The target was thioredoxin-dependent peroxiredoxin.

Target sequence: MTLVEGQKAPDFSLVNDKGEQVQLADFRGKYVILYFYPKDMTPGCTTEACDFRDKHDDFSQLNAVVLGVSPDDAQKHTKFIDKHGLPFSLLVDEDHAVAEAYGVWVLKKMYGREYMGIERSTFLIDTEGKLVKVWRKVRVKNHIEEVYAFLAKQEEQ

Starting nanobody, numbered sequentially along the chain: QVQLVESGGGLVQAGGSLRLSCAASRRISSNYDMAWFRQAPGKEREFVAKISLRRGSPTYGDSVKGRFTISRDNAEYLVYLQMDSLKPEDTAVYYCAAGSFQYPLNRPEFYEYWGQGTQVTVSS

Backbone model:
């Protein structure tokens, strides 16, 4: 199912890097920048996480929290956070059920091979749990600046 | 190590007002929210109000919306709870708390620092 702006974001309950259960509904009253990425510690995923880290205070000033989602387990998330000083939570979607609900668990092709994987994506969810912007097939360069600029326009209104 | 100290509790008649204060022993990061929770005997802690230290934006629990006002003085590391139109149902121990903005701060288990509490009693 393809999600579009204006729809209620699919709910979830996932374990974070610290082993704590976190629900999307817990963040009512804040914007949520929910991003999906394939795998901890890989070059593109590291750049993306570090770009979000570098904008963390700016997002906080706009009443926004960042949540990253991948199939990696909590121990891998903790190592990734510690290595790069990430100031936000990473959520464990080991069975990819939440990625499926968001429509980002997709068939990929690489050099003639087919496999299922995470489509790099970002979902901006407003303070009432509604999708206000969706970025699919994300290319990391300039992506976090684009997310910030969009959110800054939202807060001006 | 941040210590939070509440003050301003006491006995008040229904319909009256009280102002609670929470003083922090040192500056708290602007990436934290400060909040008030309350606990009546035999009940779980209930979220009352919170305020962002960076933005100053408040959030209120449904049972107190329109009657209570949370505010801050970042220069003096103080947060206030103005409680108007008090009801006997507002009788509780009121706790000040602080927690990082990144966590679900509607749930008390995500708050890092807690005060000792101050008793508020509203007589009918």
């Amino acid at each position: 199912m393809t999600l579009v702006e204006g729809q209620k974001a699919p709910d979830f309950s996932l374990v974070n890097d610290k082993g704590e259960q976190v629900q999307l509904a817990d963040f009512r009253g804040k914007y949520v920048i929910l991003y999906f990425y394939p795998k901890d510690m890989t070059p593109g995923c590291t750049t993306e996480a570090c770009d979000f880290r570098d904008k963390h205070d700016d997002f906080s000033q706009l009443n926004a929290v960042v949540l990253g989602v991948s199939p990696d387990d909590a121990q891998k998330h903790t190592k990734f956070i510690d290595k790069h000083g990430l100031p936000f939570s990473l959520l464990v979607d080991e069975d990819h059920a939440v990625a499926e609900a968001y429509g980002v668990w997709v068939l990929k092709k690489m050099y003639g091979r087919e496999y299922m994987g995470i489509e790099r994506s970002t979902f901006l969810i407003d303070t009432e749990g509604k999708l206000v912007k969706v970025w699919r097939k994300v290319r990391v360069k300039n992506h976090i600046e684009e997310v910030y600029a969009f959110l800054a326009k939202q807060e001006e209104q | 190590q941040v210590q939070l100290v509440e003050s301003g509790g006491g006995l008040v008649q229904a319909g009256g007002s009280l102002r609670l204060s929470c003083a922090a022993s040192r500056r708290i990061s602007s990436n934290y929210d400060m909040a008030w929770f309350r606990q009546a005997p035999g009940k779980e802690r209930e979220f009352v109000a919170k305020i962002s230290l960076r933005r100053g934006s408040p959030t209120y629990g449904d049972s107190v919306k329109g009657r209570f006002t949370i505010s801050r003085d970042n220069a003096e590391y103080l947060v206030y709870l103005q409680m108007d139109s008090l009801k006997p149902e507002d009788t509780a121990v009121y706790y000040c708390a602080a927690g990082s903005f990144q966590y679900p701060l509607n749930r008390p288990e995500f708050y890092e620092y807690w005060g000792q509490g101050t008793q508020v009693t509203v007589s009918s």

All structures and binding effects described here were predicted by computation, and none was measured.

Trial 1 introduced Q102Y and P104Y into the nanobody's CDR3. Q102 had hydrogen-bonded to the target's H56 and lain against its V65 and F88, while P104 had rested on target D26 and F27. The variant scored far below the parent sequence, here the starting design. No reliable binding pose emerged. The tyrosines may have been too bulky, though the pairing hid which one mattered.

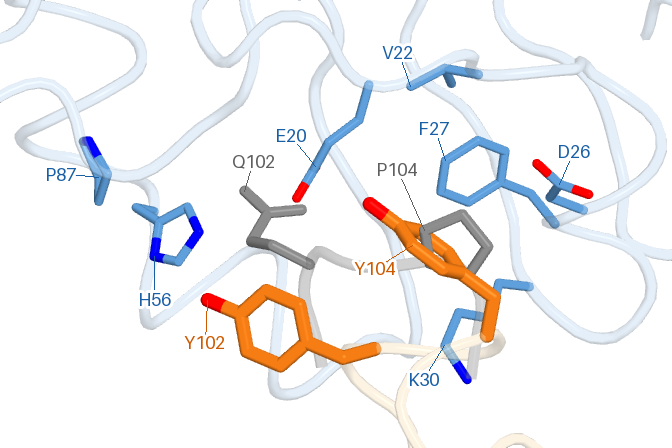
Q102Y and P104Y near target D26, F27 and H56, with old side chains in gray, new ones in orange and target residues in blue. The close-ups each come from a single predicted structure, whose polar contacts are dashed; the discussion ignores those that don't recur across predictions.

Trial 2 made the CDR2 mutation R55K. The arginine had formed a salt bridge with target E155, hydrogen-bonded to the backbone of Q61 and leaned on N63. With lysine, the design scored far below the parent sequence, and its placement on the target became uncertain. Positive charge alone was apparently insufficient: arginine's flat guanidinium group can engage several partners at once, which lysine's amine does less readily.

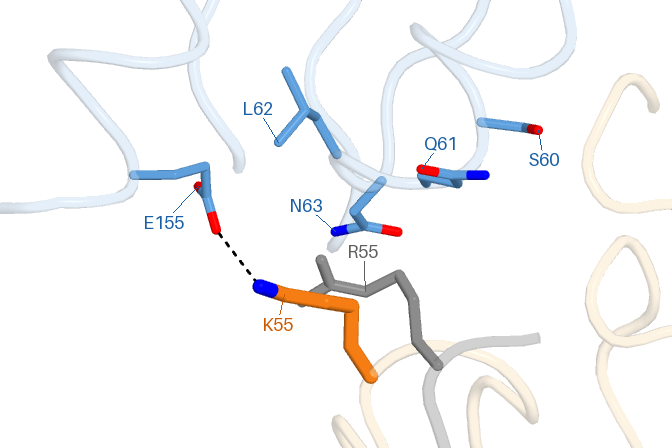
R55K beside target Q61, N63 and E155.

Trial 3 paired P104D with R107F in CDR3. P104 had sat against target D26 and F27, and R107 had made a salt bridge to D26 and a hydrogen bond to the target's Q21 backbone. The pair scored far below the parent sequence and gave no dependable pose. Removing a positive charge while adding a negative one beside the acidic D26 was a plausible cause, as was losing the proline's rigidity.

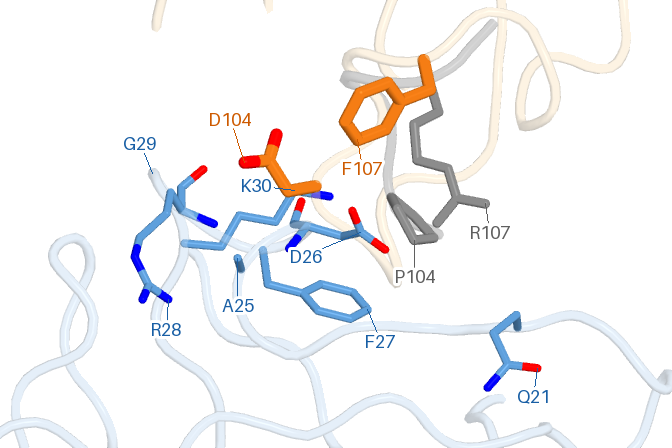
P104D and R107F near target Q21, D26 and F27, with the variant overlaid on the earlier design's pose.

In trial 4, N31P in CDR1 accompanied F101P in CDR3. N31 had hydrogen-bonded to target D57 and S60. F101 had lain across target K30, S60, N63, A64 and V65, with a backbone hydrogen bond to K30. This variant also scored far below the parent sequence. The complex could not be modelled with confidence. Proline restricts the backbone and lacks an amide hydrogen, so either loop may have been distorted.

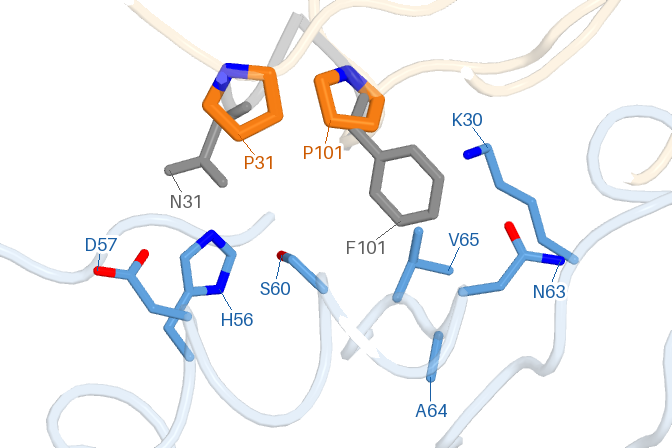
N31P and F101P with target K30, D57, S60 and V65.

Trial 5 tested F110Y, at a CDR3 residue whose ring had rested against E20 in a target strand. The added hydroxyl left the design scoring far below the parent sequence. No trustworthy pose remained, and the original contact did not explain why so small a change mattered so much.

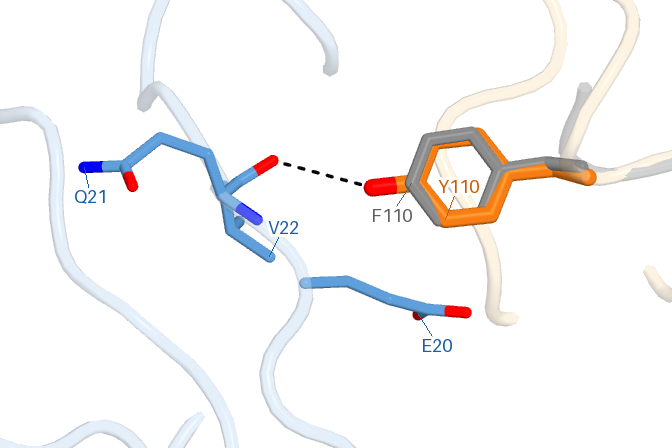
F110Y next to target E20, Q21 and V22.

Trial 6 combined R54I in CDR2 with P104S in CDR3. R54 had formed a salt bridge with target D57 and lain along S60 and Q61, and P104 had covered target D26 and F27. Together they scored far below the parent sequence, with no well-defined pose. Isoleucine could not keep the salt bridge, but serine may equally have loosened CDR3 and given up the proline's nonpolar contact.

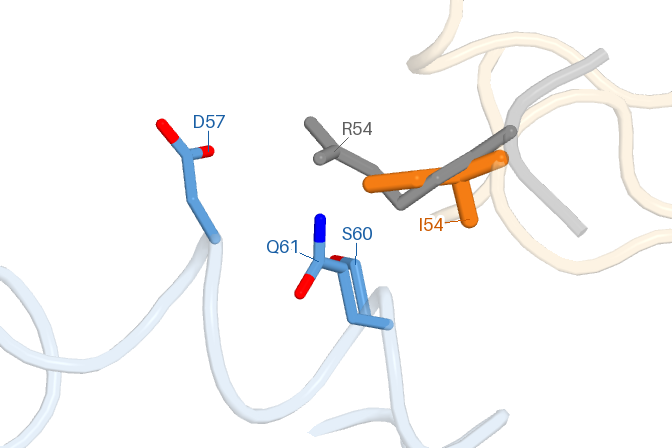
R54I beside target D57, S60 and Q61.

Trial 7 made S57D at a CDR2 position that had no consistent contact with the target. It scored above the parent sequence and was carried forward. The new aspartate made no lasting contact either, so the contacts did not account for the gain. An indirect effect on the arginine-rich CDR2 loop was possible.

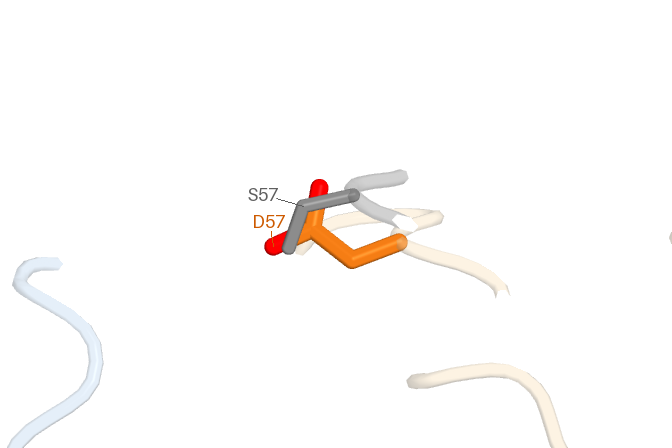
S57D, with no target residue near enough to be drawn.

Trial 8 brought Y103K and N106L into CDR3. In the parent sequence's model, Y103 had only grazed target N16, K18, F27, K30 and S89, and N106 had brushed target D26. The double mutant scored above the parent sequence and replaced it. L106 lay against target D26 and R28 and made a backbone-to-backbone hydrogen bond with D26, while K103 sat near the like-charged target K18.

Elsewhere, the nanobody's D33 gained a salt bridge to target K30, its K50 came close to that same lysine, and its R55 regained the salt bridge to target E155. Its N31 lost the hydrogen bonds to target D57 and S60, and its R54 lost contact with that aspartate. The leucine's fit and the added salt bridges may have outweighed these losses and the repulsions, but neither mutation was tested alone.

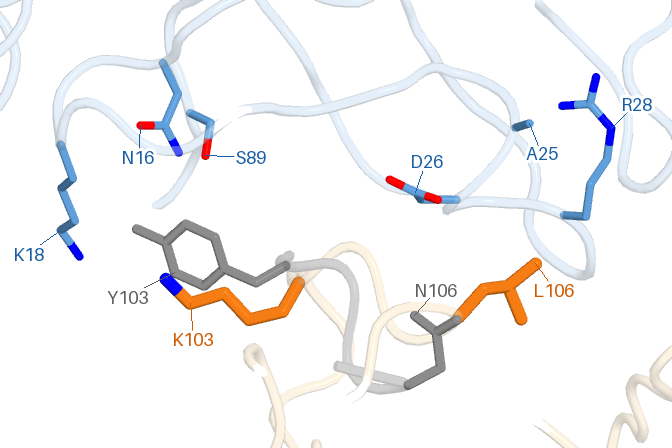
Y103K and N106L near target K18, D26 and R28.

Trial 9 joined F101S and R107N in CDR3. F101 had still spanned target K30, S60, N63, A64 and V65 and bonded to K30 through its backbone, whereas R107 by then merely lay against target D26. The result scored far above the parent sequence, and both mutations were kept. S101 only skimmed target K30 and V65, and N107 hardly reached D26. These sparser contacts did not explain the gain. Smaller side chains may have let CDR3 settle with less strain, though the credit could not be assigned to either one.

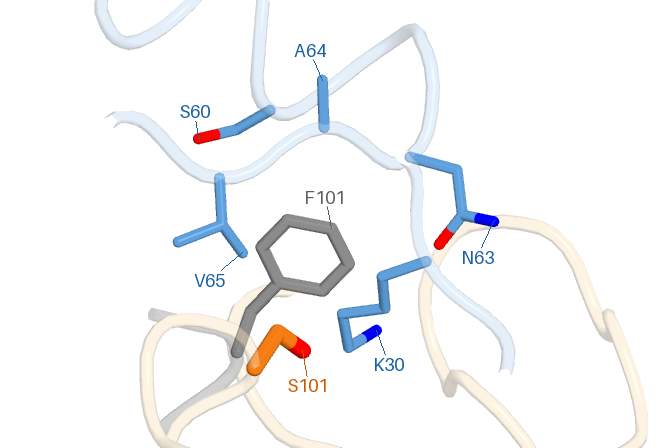
F101S facing target K30, S60, N63, A64 and V65.

Trial 10 tried R55I in CDR2 with K103N in CDR3. R55 had lain against target L62 and N63 and paired with E155, and K103 had been close to target K18. The design scored far below the parent sequence. I55 retained only the N63 contact, and N103 lightly touched target F27. Losing the salt bridge was the likelier cause, given the earlier result with R55K, although K103N could have contributed.

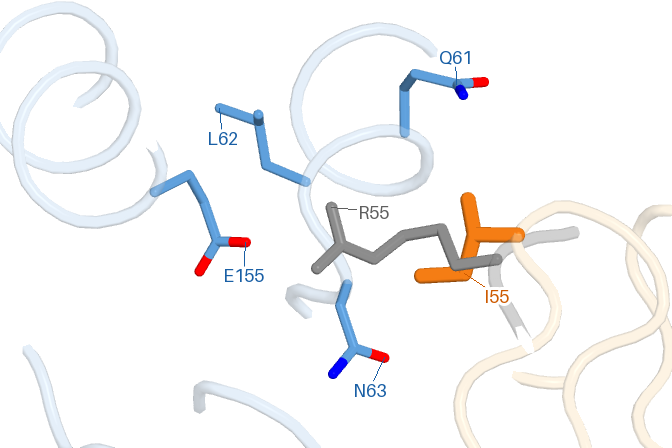
R55I with target Q61, L62, N63 and E155.

Trial 11 coupled R54Y in CDR2 with L106P in CDR3. R54 had rested on target Q61, while L106 had contacted target D26 and R28 and shared a backbone hydrogen bond with D26. This combination scored far below the parent sequence and yielded no credible pose. Proline cannot donate a backbone hydrogen bond and may have broken the pairing with D26, but the tyrosine's bulk could not be ruled out.

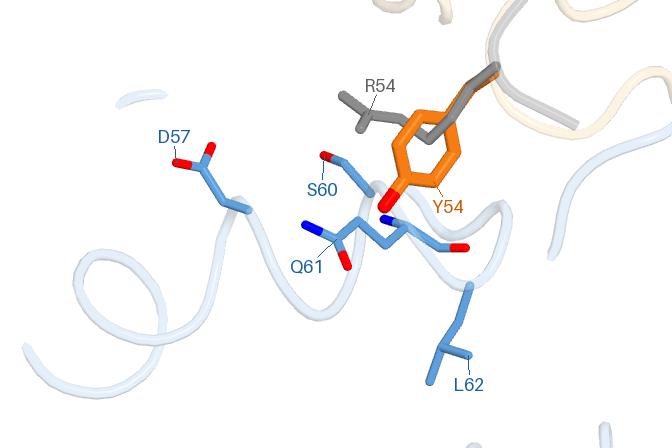
R54Y near target D57, S60 and Q61, with the variant superimposed on the earlier design's pose.

Trial 12 made T59N in CDR2 and S101D in CDR3. T59 had sat against G29 in a target loop, and S101 had been in light contact with target K30 and V65. The variant scored below the parent sequence. N59 only grazed target R28 and G29, and D101 formed no salt bridge with K30, touching it as lightly as serine had. The nanobody's R54 gained contact with target S60, but its R55 left target L62 and its Q102 lost the hydrogen bond to target H56. That lost bond and the looser fit at G29 may have caused the drop.

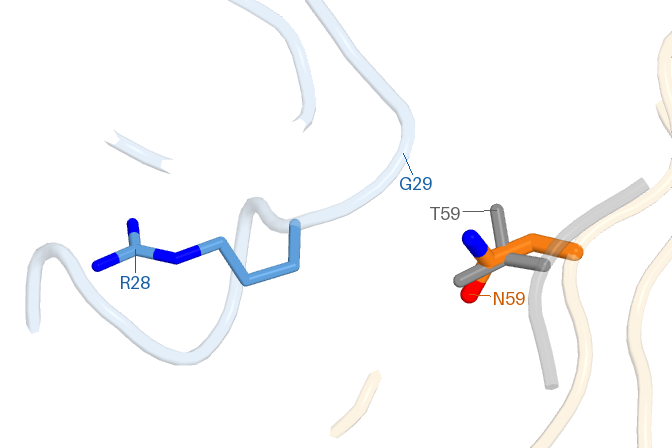
T59N beside target R28 and G29.

Trial 13 tested L105F in CDR3, where the leucine had made a backbone-to-backbone hydrogen bond with target D26. Phenylalanine scored far below the parent sequence. The model no longer settled on a reliable pose. Although the bond belonged to the main chain, a larger, stiffer side chain may have kept the loop from approaching closely enough to form it.

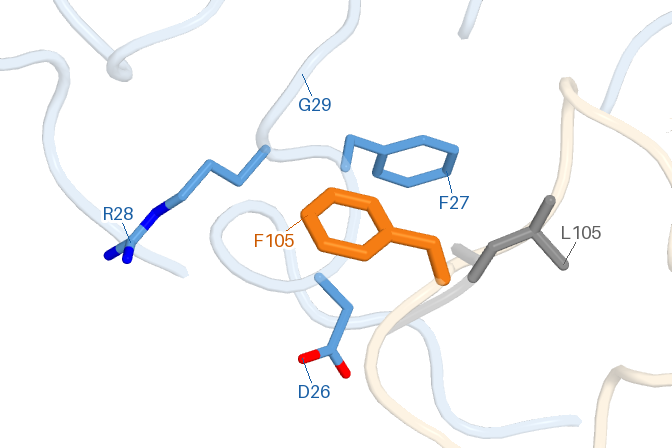
L105F near target D26, F27, R28 and G29, with the variant placed on the earlier design's pose.

In trial 14, K50W in CDR2 came with K103Q in CDR3. Each lysine had been near a target lysine, K50 by K30 and K103 by K18. The pair scored far below the parent sequence. W50 lay against target K30, as did the nanobody's L105, and both Q103 and S101 made backbone hydrogen bonds to it. The nanobody's N107 gained a hydrogen bond to target D26, while its T59 lost contact with target G29. Added contacts and the removal of like charges did not explain the decline, though tryptophan may have crowded the target's G29–K30 loop.

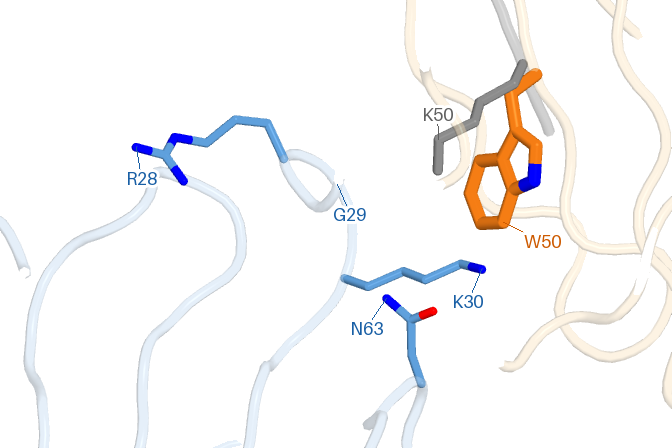
K50W with target R28, G29, K30 and N63.

Trial 15 put P104K and F110Y together in CDR3. P104 had rested on target D26 and F27, and F110 on target E20. The outcome was a score far below the parent sequence, with no convincing pose. F110Y alone had done as badly in the starting design, so this trial said little about lysine at 104.

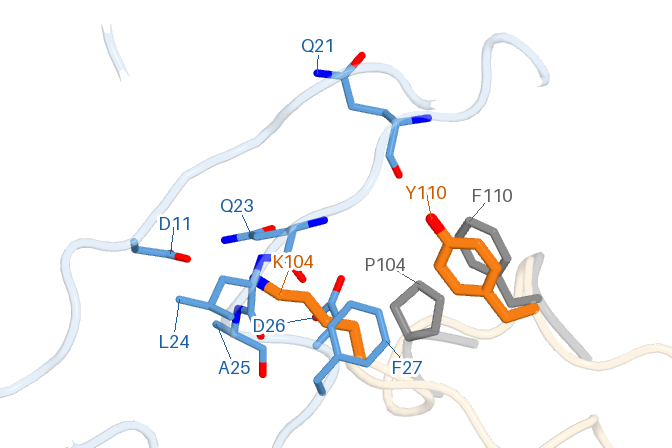
P104K and F110Y near target Q21, D26 and F27, with the variant overlaid on the earlier design's pose.

Trial 16 made R54M in CDR2, where the arginine had lain against Q61 in a target helix. It scored about level with the parent sequence, which was retained. Methionine kept the Q61 contact, suggesting that arginine's charge was dispensable in this background.

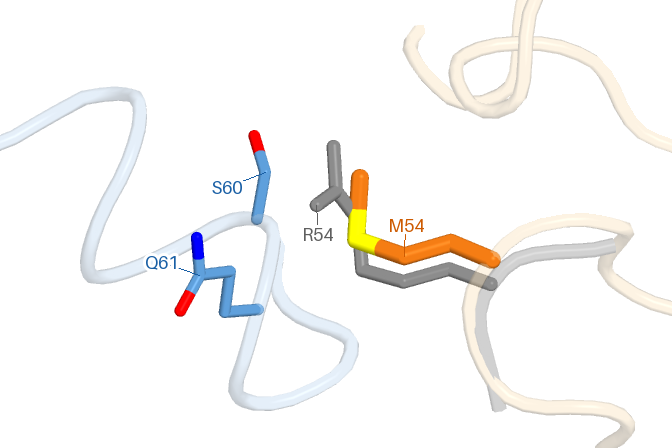
R54M beside target S60 and Q61.

Trial 17 tried R54N, replacing the same arginine that rested on target Q61. The score was again essentially unchanged, and the parent sequence stayed. Asparagine traded the Q61 contact for a hydrogen bond to the backbone of target S60. The position therefore appeared to accept either a flexible nonpolar side chain or a short polar one.

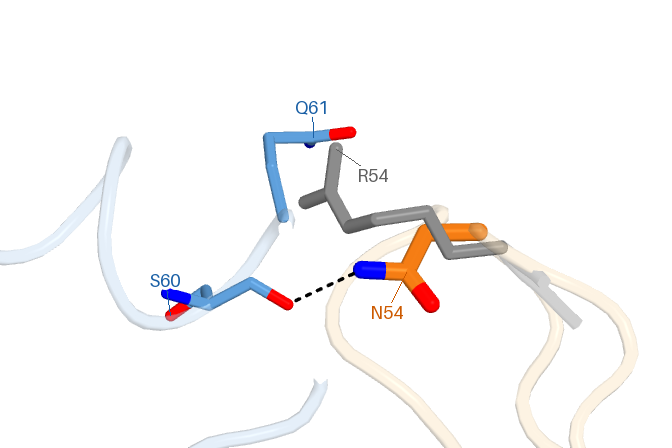
R54N beside target S60 and Q61.

Trial 18 introduced S101K in CDR3, where serine had only skimmed target K30 and V65. The mutant scored far below the parent sequence. K101 made a backbone hydrogen bond to target K30 and a hydrogen bond to S60, while the nanobody's R55 lost contact with target L62. A long, positive side chain near K30 may have cost more than those bonds returned, consistent with a preference for a small, neutral residue here.

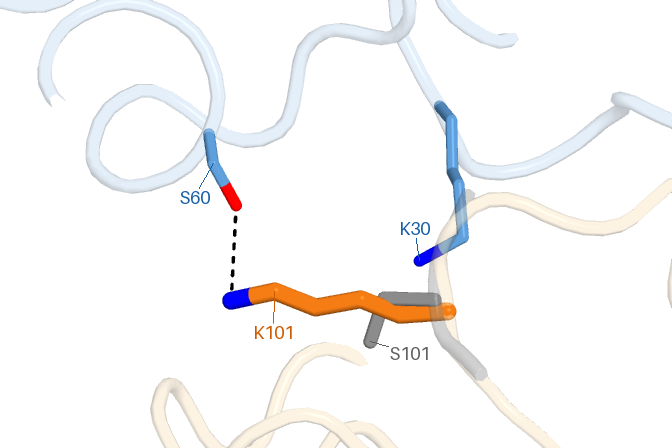
S101K with target K30 and S60.

The best design overall came from trial 9 and carried S57D, F101S, Y103K, N106L and R107N. It scored far above the starting nanobody, and its interface was predicted with confidence.

Final sequence: QVQLVESGGGLVQAGGSLRLSCAASRRISSNYDMAWFRQAPGKEREFVAKISLRRGDPTYGDSVKGRFTISRDNAEYLVYLQMDSLKPEDTAVYYCAAGSSQKPLLNPEFYEYWGQGTQVTVSS

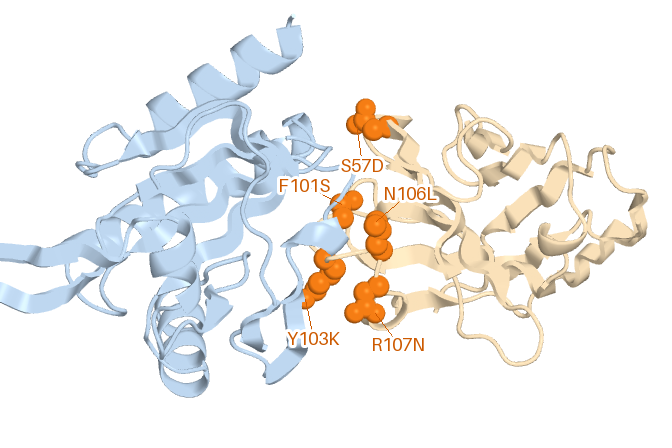
The whole final complex, with the target in pale blue, the nanobody in pale orange and side chains that differ from the start as orange spheres.

The predictions favored a binder whose CDR3 fitted closely against the target's D26–K30 stretch. Nanobody L105 and L106 bonded to D26 through their backbones, L106 also lay against target R28, and P104 covered D26 and F27. Leucine suited 105 and 106, and every variant lacking proline at 104 scored far lower, although each carried a second mutation. Around this center, the modelled interface used the nanobody's glutamine at 102 to hydrogen-bond to target H56 and S60, aspartate at 33 to pair with target K30, threonine at 59 against target G29, and phenylalanine at 110 against target E20. Arginine at 55, reaching target E155, was strongly preferred to lysine.

The favored design also had aspartate at nanobody position 57, away from the target, and the jointly introduced serine at 101 and asparagine at 107. Position 54 tolerated methionine or asparagine in that background. The predictions argued against lysine at 101, phenylalanine at 105 and tyrosine at 110 and, less directly, against new prolines in the contacting loops. Extra contacts did not ensure better predicted binding, and neither did removing like-charge neighbors: the variants that replaced the nanobody's K103, with either K50 or R55 changed as well, both scored far lower.